Biochemist: How does a binder grip a helical surface where aromatic and aliphatic side chains sit among charges and amides? That is the problem posed by our target, the aminotransferase protein U homolog (NifU) from Metamycoplasma.

Target sequence: MNFYSNIEKQRIIFDAYENPKFKIKNDEDFKKTDKTLFEHSNVCVDDIKLNFLFDEKNTLKKVEYCAKGCSIFLSSVELMIQQILNKNKLEINEILNEYKTMIDTSTISQRGGEILGKLVVYQNVRVHLNRLECASIIFRLIKKAVSNE

Starting 91-residue minibinder: GNREFRKLERLMKRVYRDVKRDMERRGKISRKNREGLFQVIVQLNRVAEGGSEKLKRKAKRKVRRMLRRLKRLFPELKELLDLIMFYVDMV

The predicted pose of the binder on its target:
């Protein structure tokens, strides 16, 4: 099932890579805390550190990150944050489950497309370019964020 | 068709020159020329939609060649150029 034309997908990824909203550009400006989360991939040579804040109702209110790596990785981080911000942990887990199914199987249901929003642009990373690891890093990171309260 | 292919060639020549100028004069690529690289992909898609499979393959080869040359000249653009290359593979 296709939710965007090819050029729309390309624009979405490009804009997320070029104009990130939640990225701290300079490493020295990122303030680590004891709650800061980290992920790394030796396969892609991707690195990320991420700060987050859930309110008392388990709603994600703030995210910032500092990261380097491939463009598929970097754009997926940005688009995931855009999709999960202001959602509660149950909603975020639903997004994570649909995202994992999508990148592992290259399939999306109509309901899955509604849940994933712009994240559907990564549907075919496994089939086309063997970029599955690049797209998987943010899944692992956000899974930690919702599990580690 | 051939009209869209000629447009692609003119656009590629202009974008290649302008990216080189940015890198040689400023050490970094401008927002305008980052958008220019994306516009090469927009035009490549138009060639693919309107042309033969043979013309599509030719267009993709030319764009790949330009991107590889820019990457050799300016390794600091690797991640941007690899993203544009990813789009060529999707066409």
């Amino acid at each position: 099932m296709n939710f965007y034309s090819n050029i729309e997908k390309q624009r979405i990824i490009f804009d997320a890579y070029e104009n990130p909203k939640f990225k701290i550009k300079n490493d020295e400006d990122f303030k680590k805390t004891d709650k800061t989360l980290f992920e790394h991939s030796n396969v892609c040579v991707d690195d990320i550190k991420l700060n987050f804040l859930f309110d008392e109702k388990n709603t994600l209110k703030k995210v910032e990150y500092c990261a380097k790596g491939c463009s598929i990785f970097l754009s997926s981080v940005e688009l995931m944050i855009q999709q999960i911000l202001n959602k509660n942990k149950l909603e975020i887990n639903e997004i994570l489950n649909e995202y994992k199914t999508m990148i592992d199987t290259s399939t999306i249901s109509q309901r899955g497309g509604e849940i994933l929003g712009k994240l559907v642009v990564y549907q075919n990373v496994r089939v086309h370019l063997n970029r599955l690891e690049c797209a998987s890093i943010i899944f692992r990171l956000i899974k930690k964020a919702v599990s580690n309260e | 068709g051939n009209r869209e292919f000629r447009k692609l060639e003119r656009l590629m020549k202009r974008v290649y020159r302008d990216v080189k100028r940015d890198m040689e004069r400023r050490g970094k690529i401008s927002r305008k020329n980052r958008e220019g690289l994306f516009q090469v992909i927009v035009q490549l898609n138009r060639v693919a939609e309107g042309g033969s499979e043979k013309l599509k393959r030719k267009a993709k080869r030319k764009v790949r060649r330009m991107l590889r040359r820019l990457k050799r000249l300016f390794p600091e653009l690797k991640e941007l150029l690899d993203l544009i290359m990813f789009y060529v593979d999707m066409v």

Structural biologist: Every structure and change in binding here is predicted, not measured. The binder uses helices 2 and 4. Mutations are always in the binder, and the residues they contact are the target's. Each mutant is compared with the template, the best design so far.

Biochemist: Phe86, on helix 4, rests against Ile72. Would Phe86 to Tyr hold the target more firmly?

Structural biologist: No, the predicted grip is about the same, so the template stays. Tyrosine keeps Ile72 and reaches Arg131, apparently to little benefit.

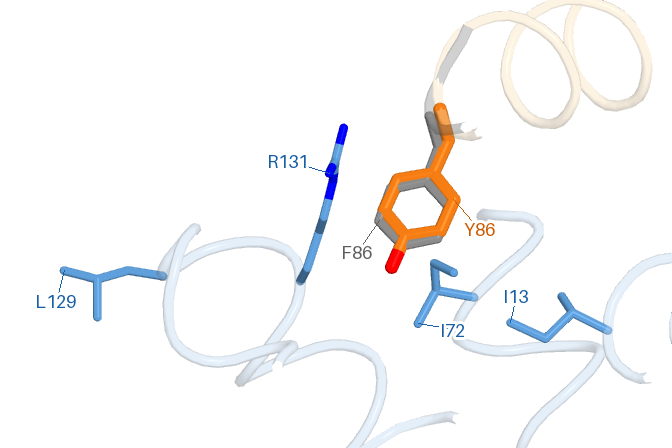
Phe86 to Tyr, with the old side chain gray, the new one orange, and target Ile13, Ile72, Leu129 and Arg131 blue. Only one of the repeated predictions is pictured each time, with dashes for its possible hydrogen bonds; the description keeps to bonds found in a majority of the models.

Biochemist: Asp82, on helix 4, grazes Arg131. Does Asp82 to Ala weaken the interaction?

Structural biologist: No, the modelled interaction is essentially unaffected, and the template stands. Alanine has no steady partner, suggesting that the carboxylate contributes little.

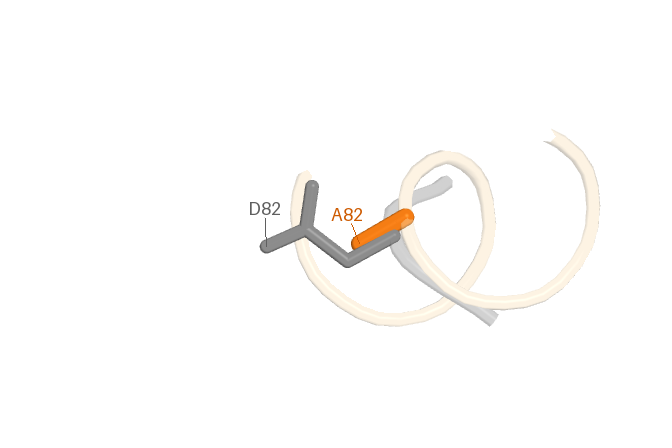
Asp82 to Ala, with no target residue close enough to draw.

Biochemist: Phe38, on helix 2, lies against Gln10, Arg11 and Phe14. With Phe38 to Ser, does binding drop?

Structural biologist: Yes, predicted binding drops, so Phe38 stays. The mutant cannot be placed reliably, but a small, polar serine probably cannot replace a ring spanning three residues.

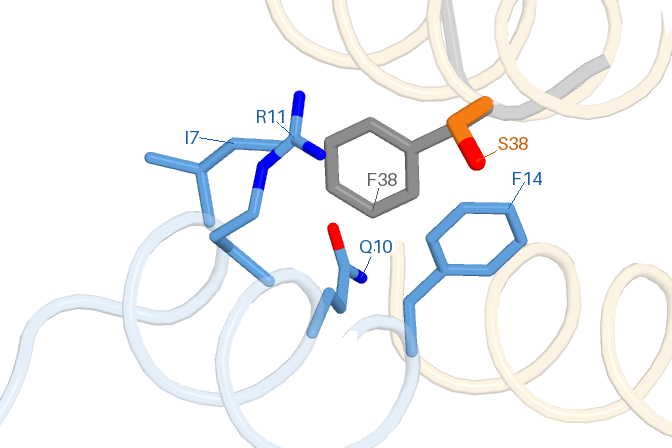
Phe38 to Ser, laid onto the earlier pose, with target Ile7, Gln10, Arg11 and Phe14.

Biochemist: Near Asp82 and Phe86, binder Leu83 touches Phe14, Tyr17 and Ser71. Would Asp82 to Gln, Leu83 to Thr and Phe86 to Ile together give a firmer hold?

Structural biologist: Yes, a far firmer one is predicted, and this becomes the template. Thr83 leaves Phe14, keeps Tyr17 and hydrogen-bonds to Ser71. Ile86 meets Ile72, Leu129 and Arg131, while Gln82 has no steady contact. A polar partner for Ser71 and broader packing could both help, though this mutant cannot divide the credit.

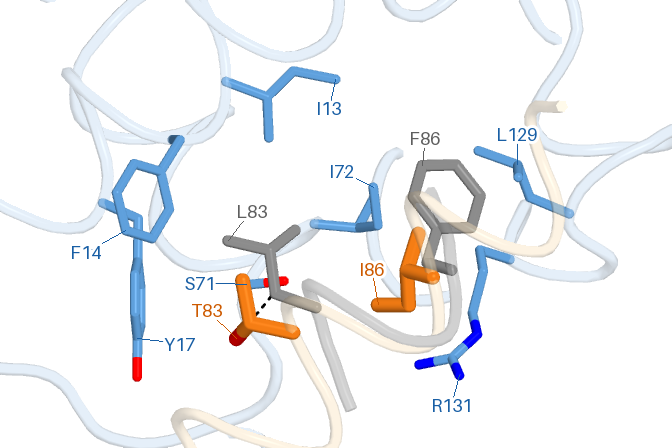
Leu83 to Thr and Phe86 to Ile, with target Tyr17, Ser71, Ile72, Leu129 and Arg131.

Biochemist: Given those three contacts of Ile86, does Ile86 to Tyr weaken the interaction?

Structural biologist: Yes, the computed interaction weakens greatly, so Ile86 stays. Tyrosine retains Ile72 and Arg131 but misses Leu129. Binder Val42 and Leu80 lose their packing, although binder Asp89 gains a salt bridge to Arg131. The ring may be too bulky to let the helices settle.

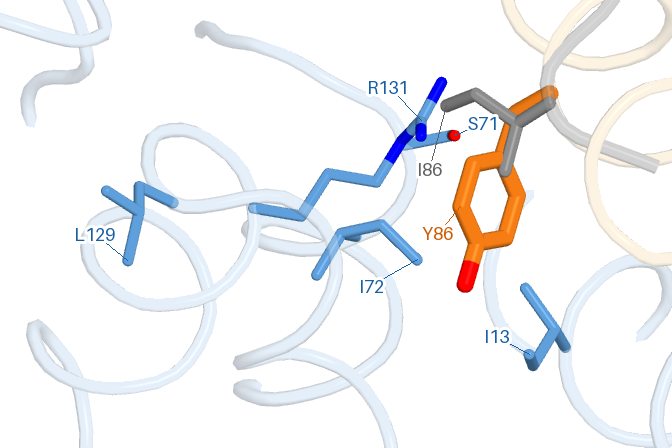
Ile86 to Tyr, with target Ile72, Leu129 and Arg131.

Biochemist: Glu24, on helix 1, has no steady contact, and Glu79, on helix 4, skims Tyr17 and Gly69. Judge Glu24 to Lys, Glu79 to His and Ile86 to Tyr: does binding drop?

Structural biologist: Yes, it is predicted to drop sharply, and none is kept. No trustworthy pose emerges. Tyr86 is harmful alone and could suffice as the explanation.

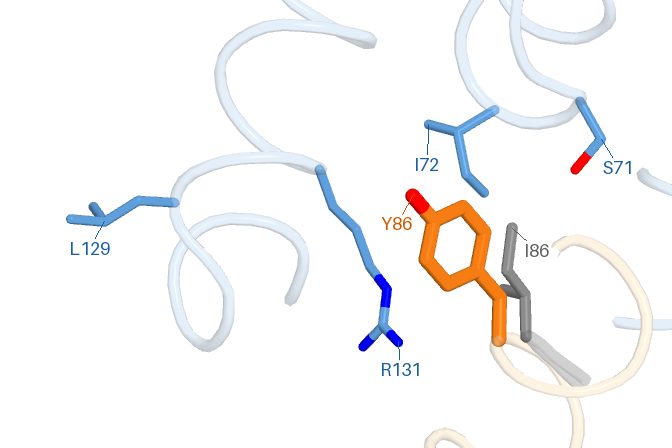
Ile86 to Tyr in the triple mutant, with target Ser71, Ile72, Leu129 and Arg131.

Biochemist: Val42, on helix 2, touches Ile7; on helix 4, Thr83 bonds to Ser71 and Ile84 touches Phe14. Would Val42 to Arg, Thr83 to Lys and Ile84 to Phe hold more firmly?

Structural biologist: No, far less firmly in the prediction, so the template stands. The geometry is uncertain. Two long cations and a larger ring might crowd the interface, but no single mutation can be blamed.

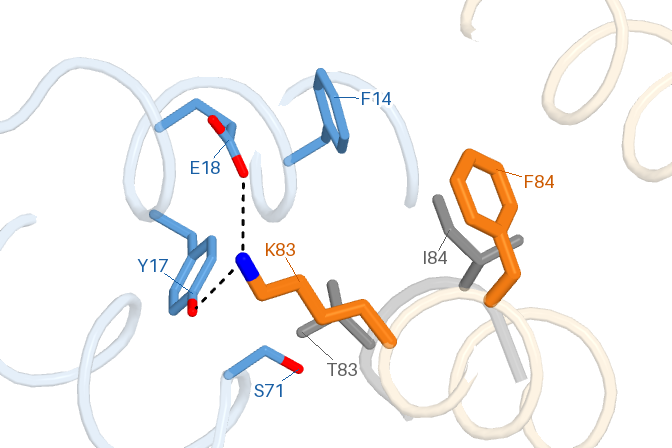
Thr83 to Lys and Ile84 to Phe, with target Phe14, Tyr17, Glu18 and Ser71.

Biochemist: Thr83 sits against Tyr17 and Ser71. Does Thr83 to Leu, restoring the original residue, weaken the interaction?

Structural biologist: Yes, the predicted weakening is large, and Thr83 stays. Leucine regains Phe14 but cannot hydrogen-bond to Ser71, and binder Ile86 loses Arg131. Threonine itself therefore matters in this template, probably through its hydroxyl and smaller size.

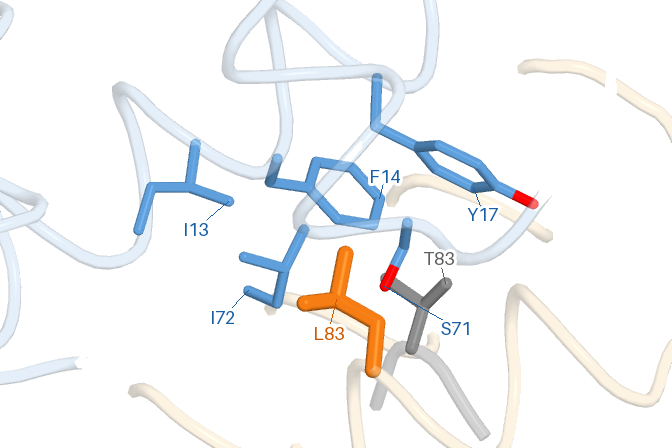
Thr83 to Leu, with target Phe14, Tyr17 and Ser71.

Biochemist: Glu35, on helix 2, forms a salt bridge with Arg11, Phe38 covers Gln10, Arg11 and Phe14, and Glu79 brushes Tyr17. With Glu35 to Asp, Phe38 to Leu and Glu79 to Leu, does binding drop?

Structural biologist: Yes, computed binding drops steeply, and the mutant is set aside. There is no dependable pose. Losing the Phe38 ring is a plausible cause, given the serine result, but it isn't isolated here.

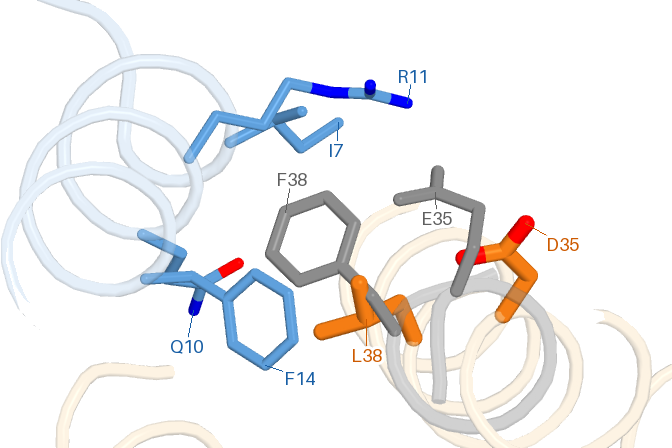
Phe38 to Leu and Glu35 to Asp, with target Ile7, Gln10, Arg11 and Phe14.

Biochemist: Tyr87, on helix 4, contacts Gln10, Ile13 and Phe14 and hydrogen-bonds to the Phe14 backbone. Would Tyr87 to Leu hold more firmly?

Structural biologist: Yes, far more firmly by prediction, making this the template. Leucine gives up that bond and Ile13, but still lies against Gln10 and Phe14, its own backbone bonded to Gln10. On helix 2, Ile41 now reaches Gln10 and Asn45 bonds to Asn6. The smaller side chain may let both helices seat better.

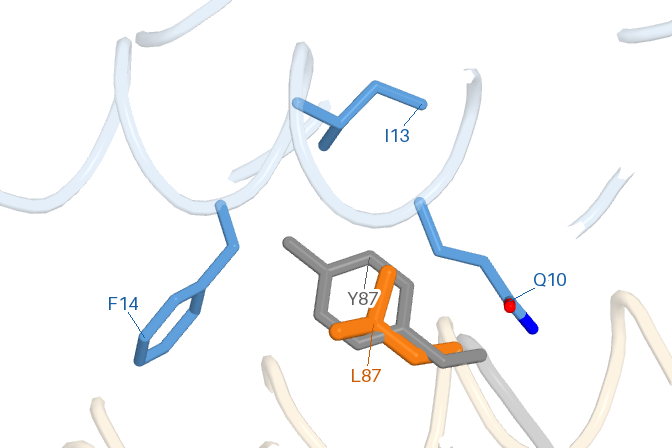
Tyr87 to Leu, with target Gln10, Ile13 and Phe14.

Biochemist: On helix 2, Gln39 grazes Arg11, and Asn45 bonds to Asn6 and Gln10. Met90, on helix 4, nestles among Lys9, Gln10, Ile13 and Leu129. Do Gln39 to Tyr, Asn45 to Ser and Met90 to His weaken the interaction?

Structural biologist: Yes, the modelled interaction is much weaker, so none carries forward. Tyr39 still only grazes Arg11, Ser45 touches Ile7 without either hydrogen bond, and His90 merely skims Gln10 and Arg131. The losses at positions 45 and 90 are both plausible causes.

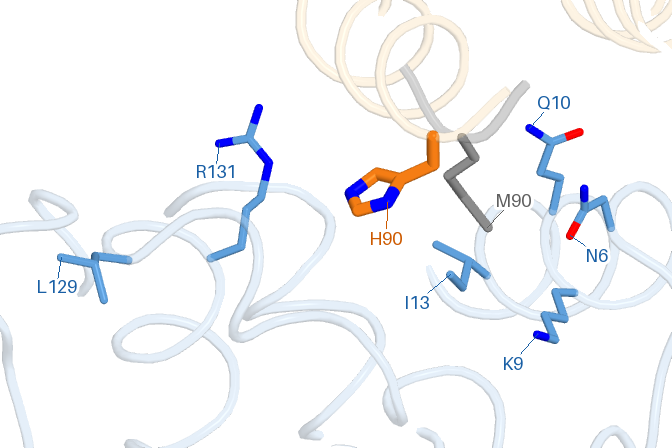
Met90 to His, with target Lys9, Gln10, Ile13, Leu129 and Arg131.

Biochemist: Glu35 pairs with Arg11. Judge Glu35 to Trp: does binding drop?

Structural biologist: No, predicted binding holds steady, and the template keeps Glu35. Tryptophan lies against Phe14 and Asp15, and binder Arg31 bonds to Asn19. Either these contacts offset the lost salt bridge, or the bridge is worth little.

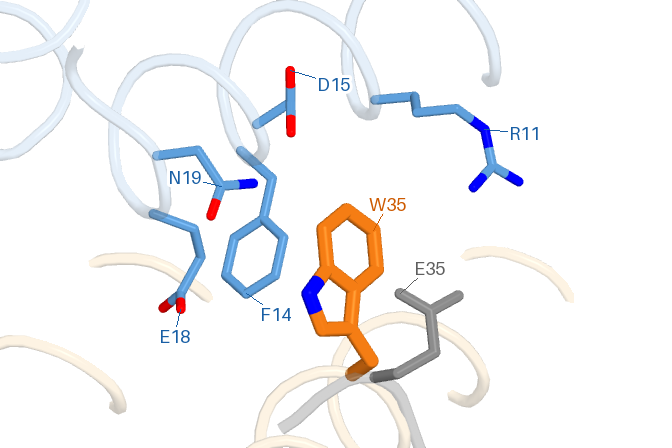
Glu35 to Trp, with target Arg11, Phe14, Asp15 and Asn19.

Biochemist: Ile41 touches Gln10, Ile84 touches Phe14, and Ile86 now touches Ile72 and Arg131. Would Ile41 to Arg, Ile84 to Val and Ile86 to Leu give a firmer hold?

Structural biologist: No, a far looser one is expected, and the isoleucines stay. Without a reliable pose, contacts cannot explain it. The added charge or the altered aliphatic shapes could be responsible.

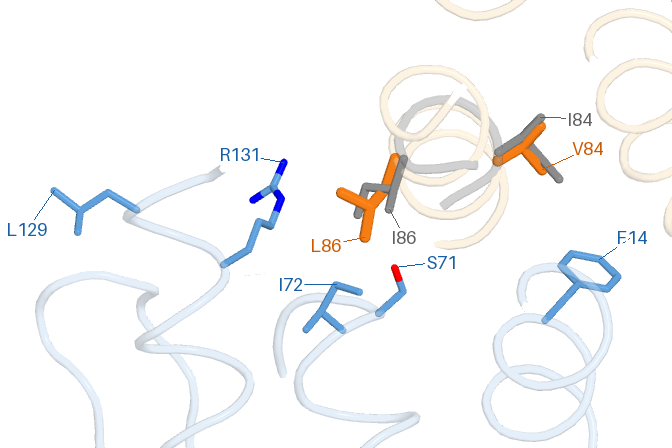
Ile86 to Leu and Ile84 to Val, with target Phe14, Ile72, Leu129 and Arg131.

Biochemist: Arg34, on helix 2, forms a salt bridge with Glu18. Asn45 bonds to Asn6 and Gln10, which the binder's terminal Val91 brushes. Do Arg34 to Glu, Asn45 to Ser and Val91 to Ala weaken the interaction?

Structural biologist: Yes, severely in the prediction, leaving the template unchanged. Glu34 puts a negative charge beside Glu18, Ser45 again lacks both hydrogen bonds, and Ala91 remains peripheral. Repulsion and lost bonds may both contribute.

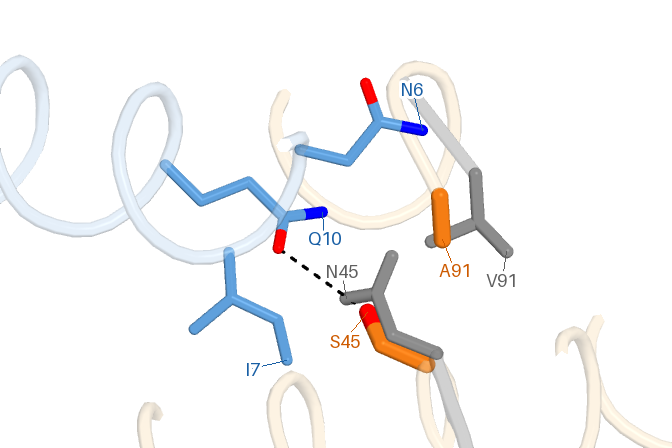
Asn45 to Ser and Val91 to Ala, with target Asn6, Ile7 and Gln10.

Biochemist: Val42 leans on Ile7. With Val42 to Trp, does binding drop?

Structural biologist: No, computed binding holds steady, and Val42 stays. Tryptophan also touches only Ile7, suggesting room for extra bulk but little to gain from it.

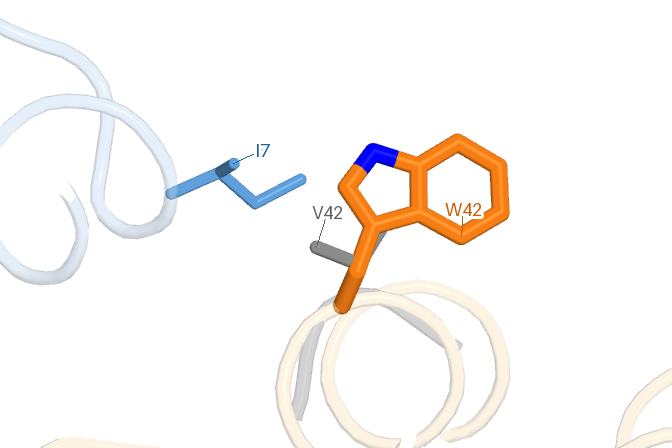
Val42 to Trp, with target Ile7.

Biochemist: Take the same three isoleucines, facing Gln10, Phe14, and Ile72 with Arg131. Would Ile41 to Asn, Ile84 to Tyr and Ile86 to Trp hold more firmly?

Structural biologist: No, the predicted hold is far weaker, so the template stands. Asn41 bonds to Gln10, Tyr84 keeps Phe14, and Trp86 adds Ile13 and Tyr122. However, binder Leu80 and Leu87 lose Phe14, and Asn45 loses its bond to Asn6. The larger rings may displace their neighbours, though the three effects cannot be separated.

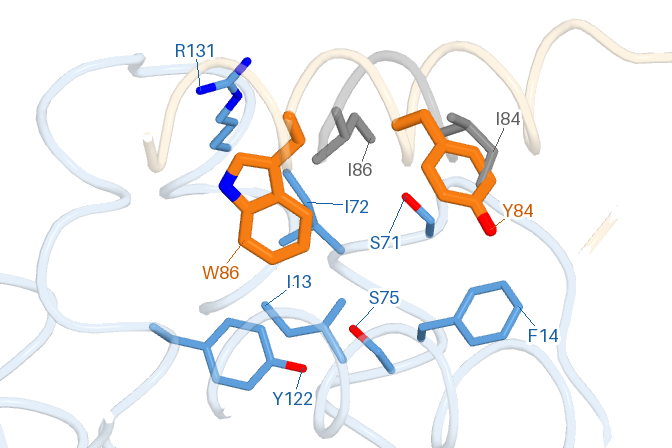
Ile86 to Trp and Ile84 to Tyr, with target Ile13, Phe14, Ile72, Tyr122 and Arg131.

Biochemist: Which design comes out best overall?

Structural biologist: The one carrying Asp82 to Gln, Leu83 to Thr, Phe86 to Ile and Tyr87 to Leu. It is predicted to bind far better than the start, with a confidently modelled interface.

Final sequence: GNREFRKLERLMKRVYRDVKRDMERRGKISRKNREGLFQVIVQLNRVAEGGSEKLKRKAKRKVRRMLRRLKRLFPELKELLQTIMILVDMV

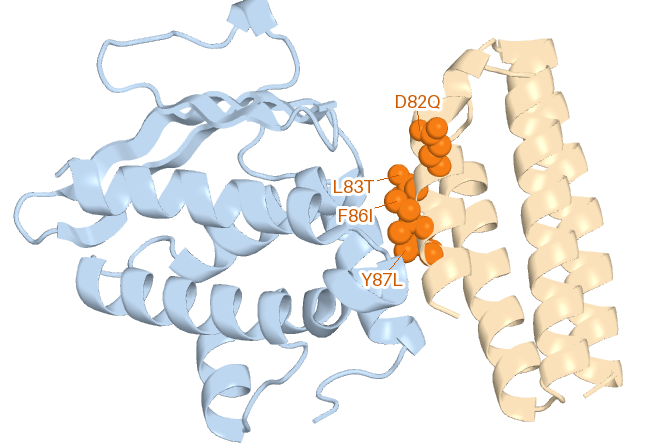
The final complex, with the target pale blue, the binder pale orange, and side chains that differ from the start as orange spheres.

Biochemist: What does this target want from a binder?

Structural biologist: On helix 4, the predictions favor compact side chains: threonine at 83 to hydrogen-bond with Ser71, isoleucine at 86 against Ile72 and Arg131, and leucine at 87 against Gln10 and Phe14. On helix 2, they favor keeping the Phe38 ring, which joins binder Leu80, Ile84 and Leu87 around target Phe14.

With less certainty, because the evidence comes from combined mutations, they favor a positive charge at 34 facing Glu18, an amide at 45 for Asn6 and Gln10, and a flexible nonpolar residue at 90. Positions 35, 42 and 82 each tolerate a substitution without gain. The predictions argue against serine at 38, leucine at 83, tyrosine at 86 or 87, and probably an acid at 34. Here, fit appears to matter more than bulk or extra contacts.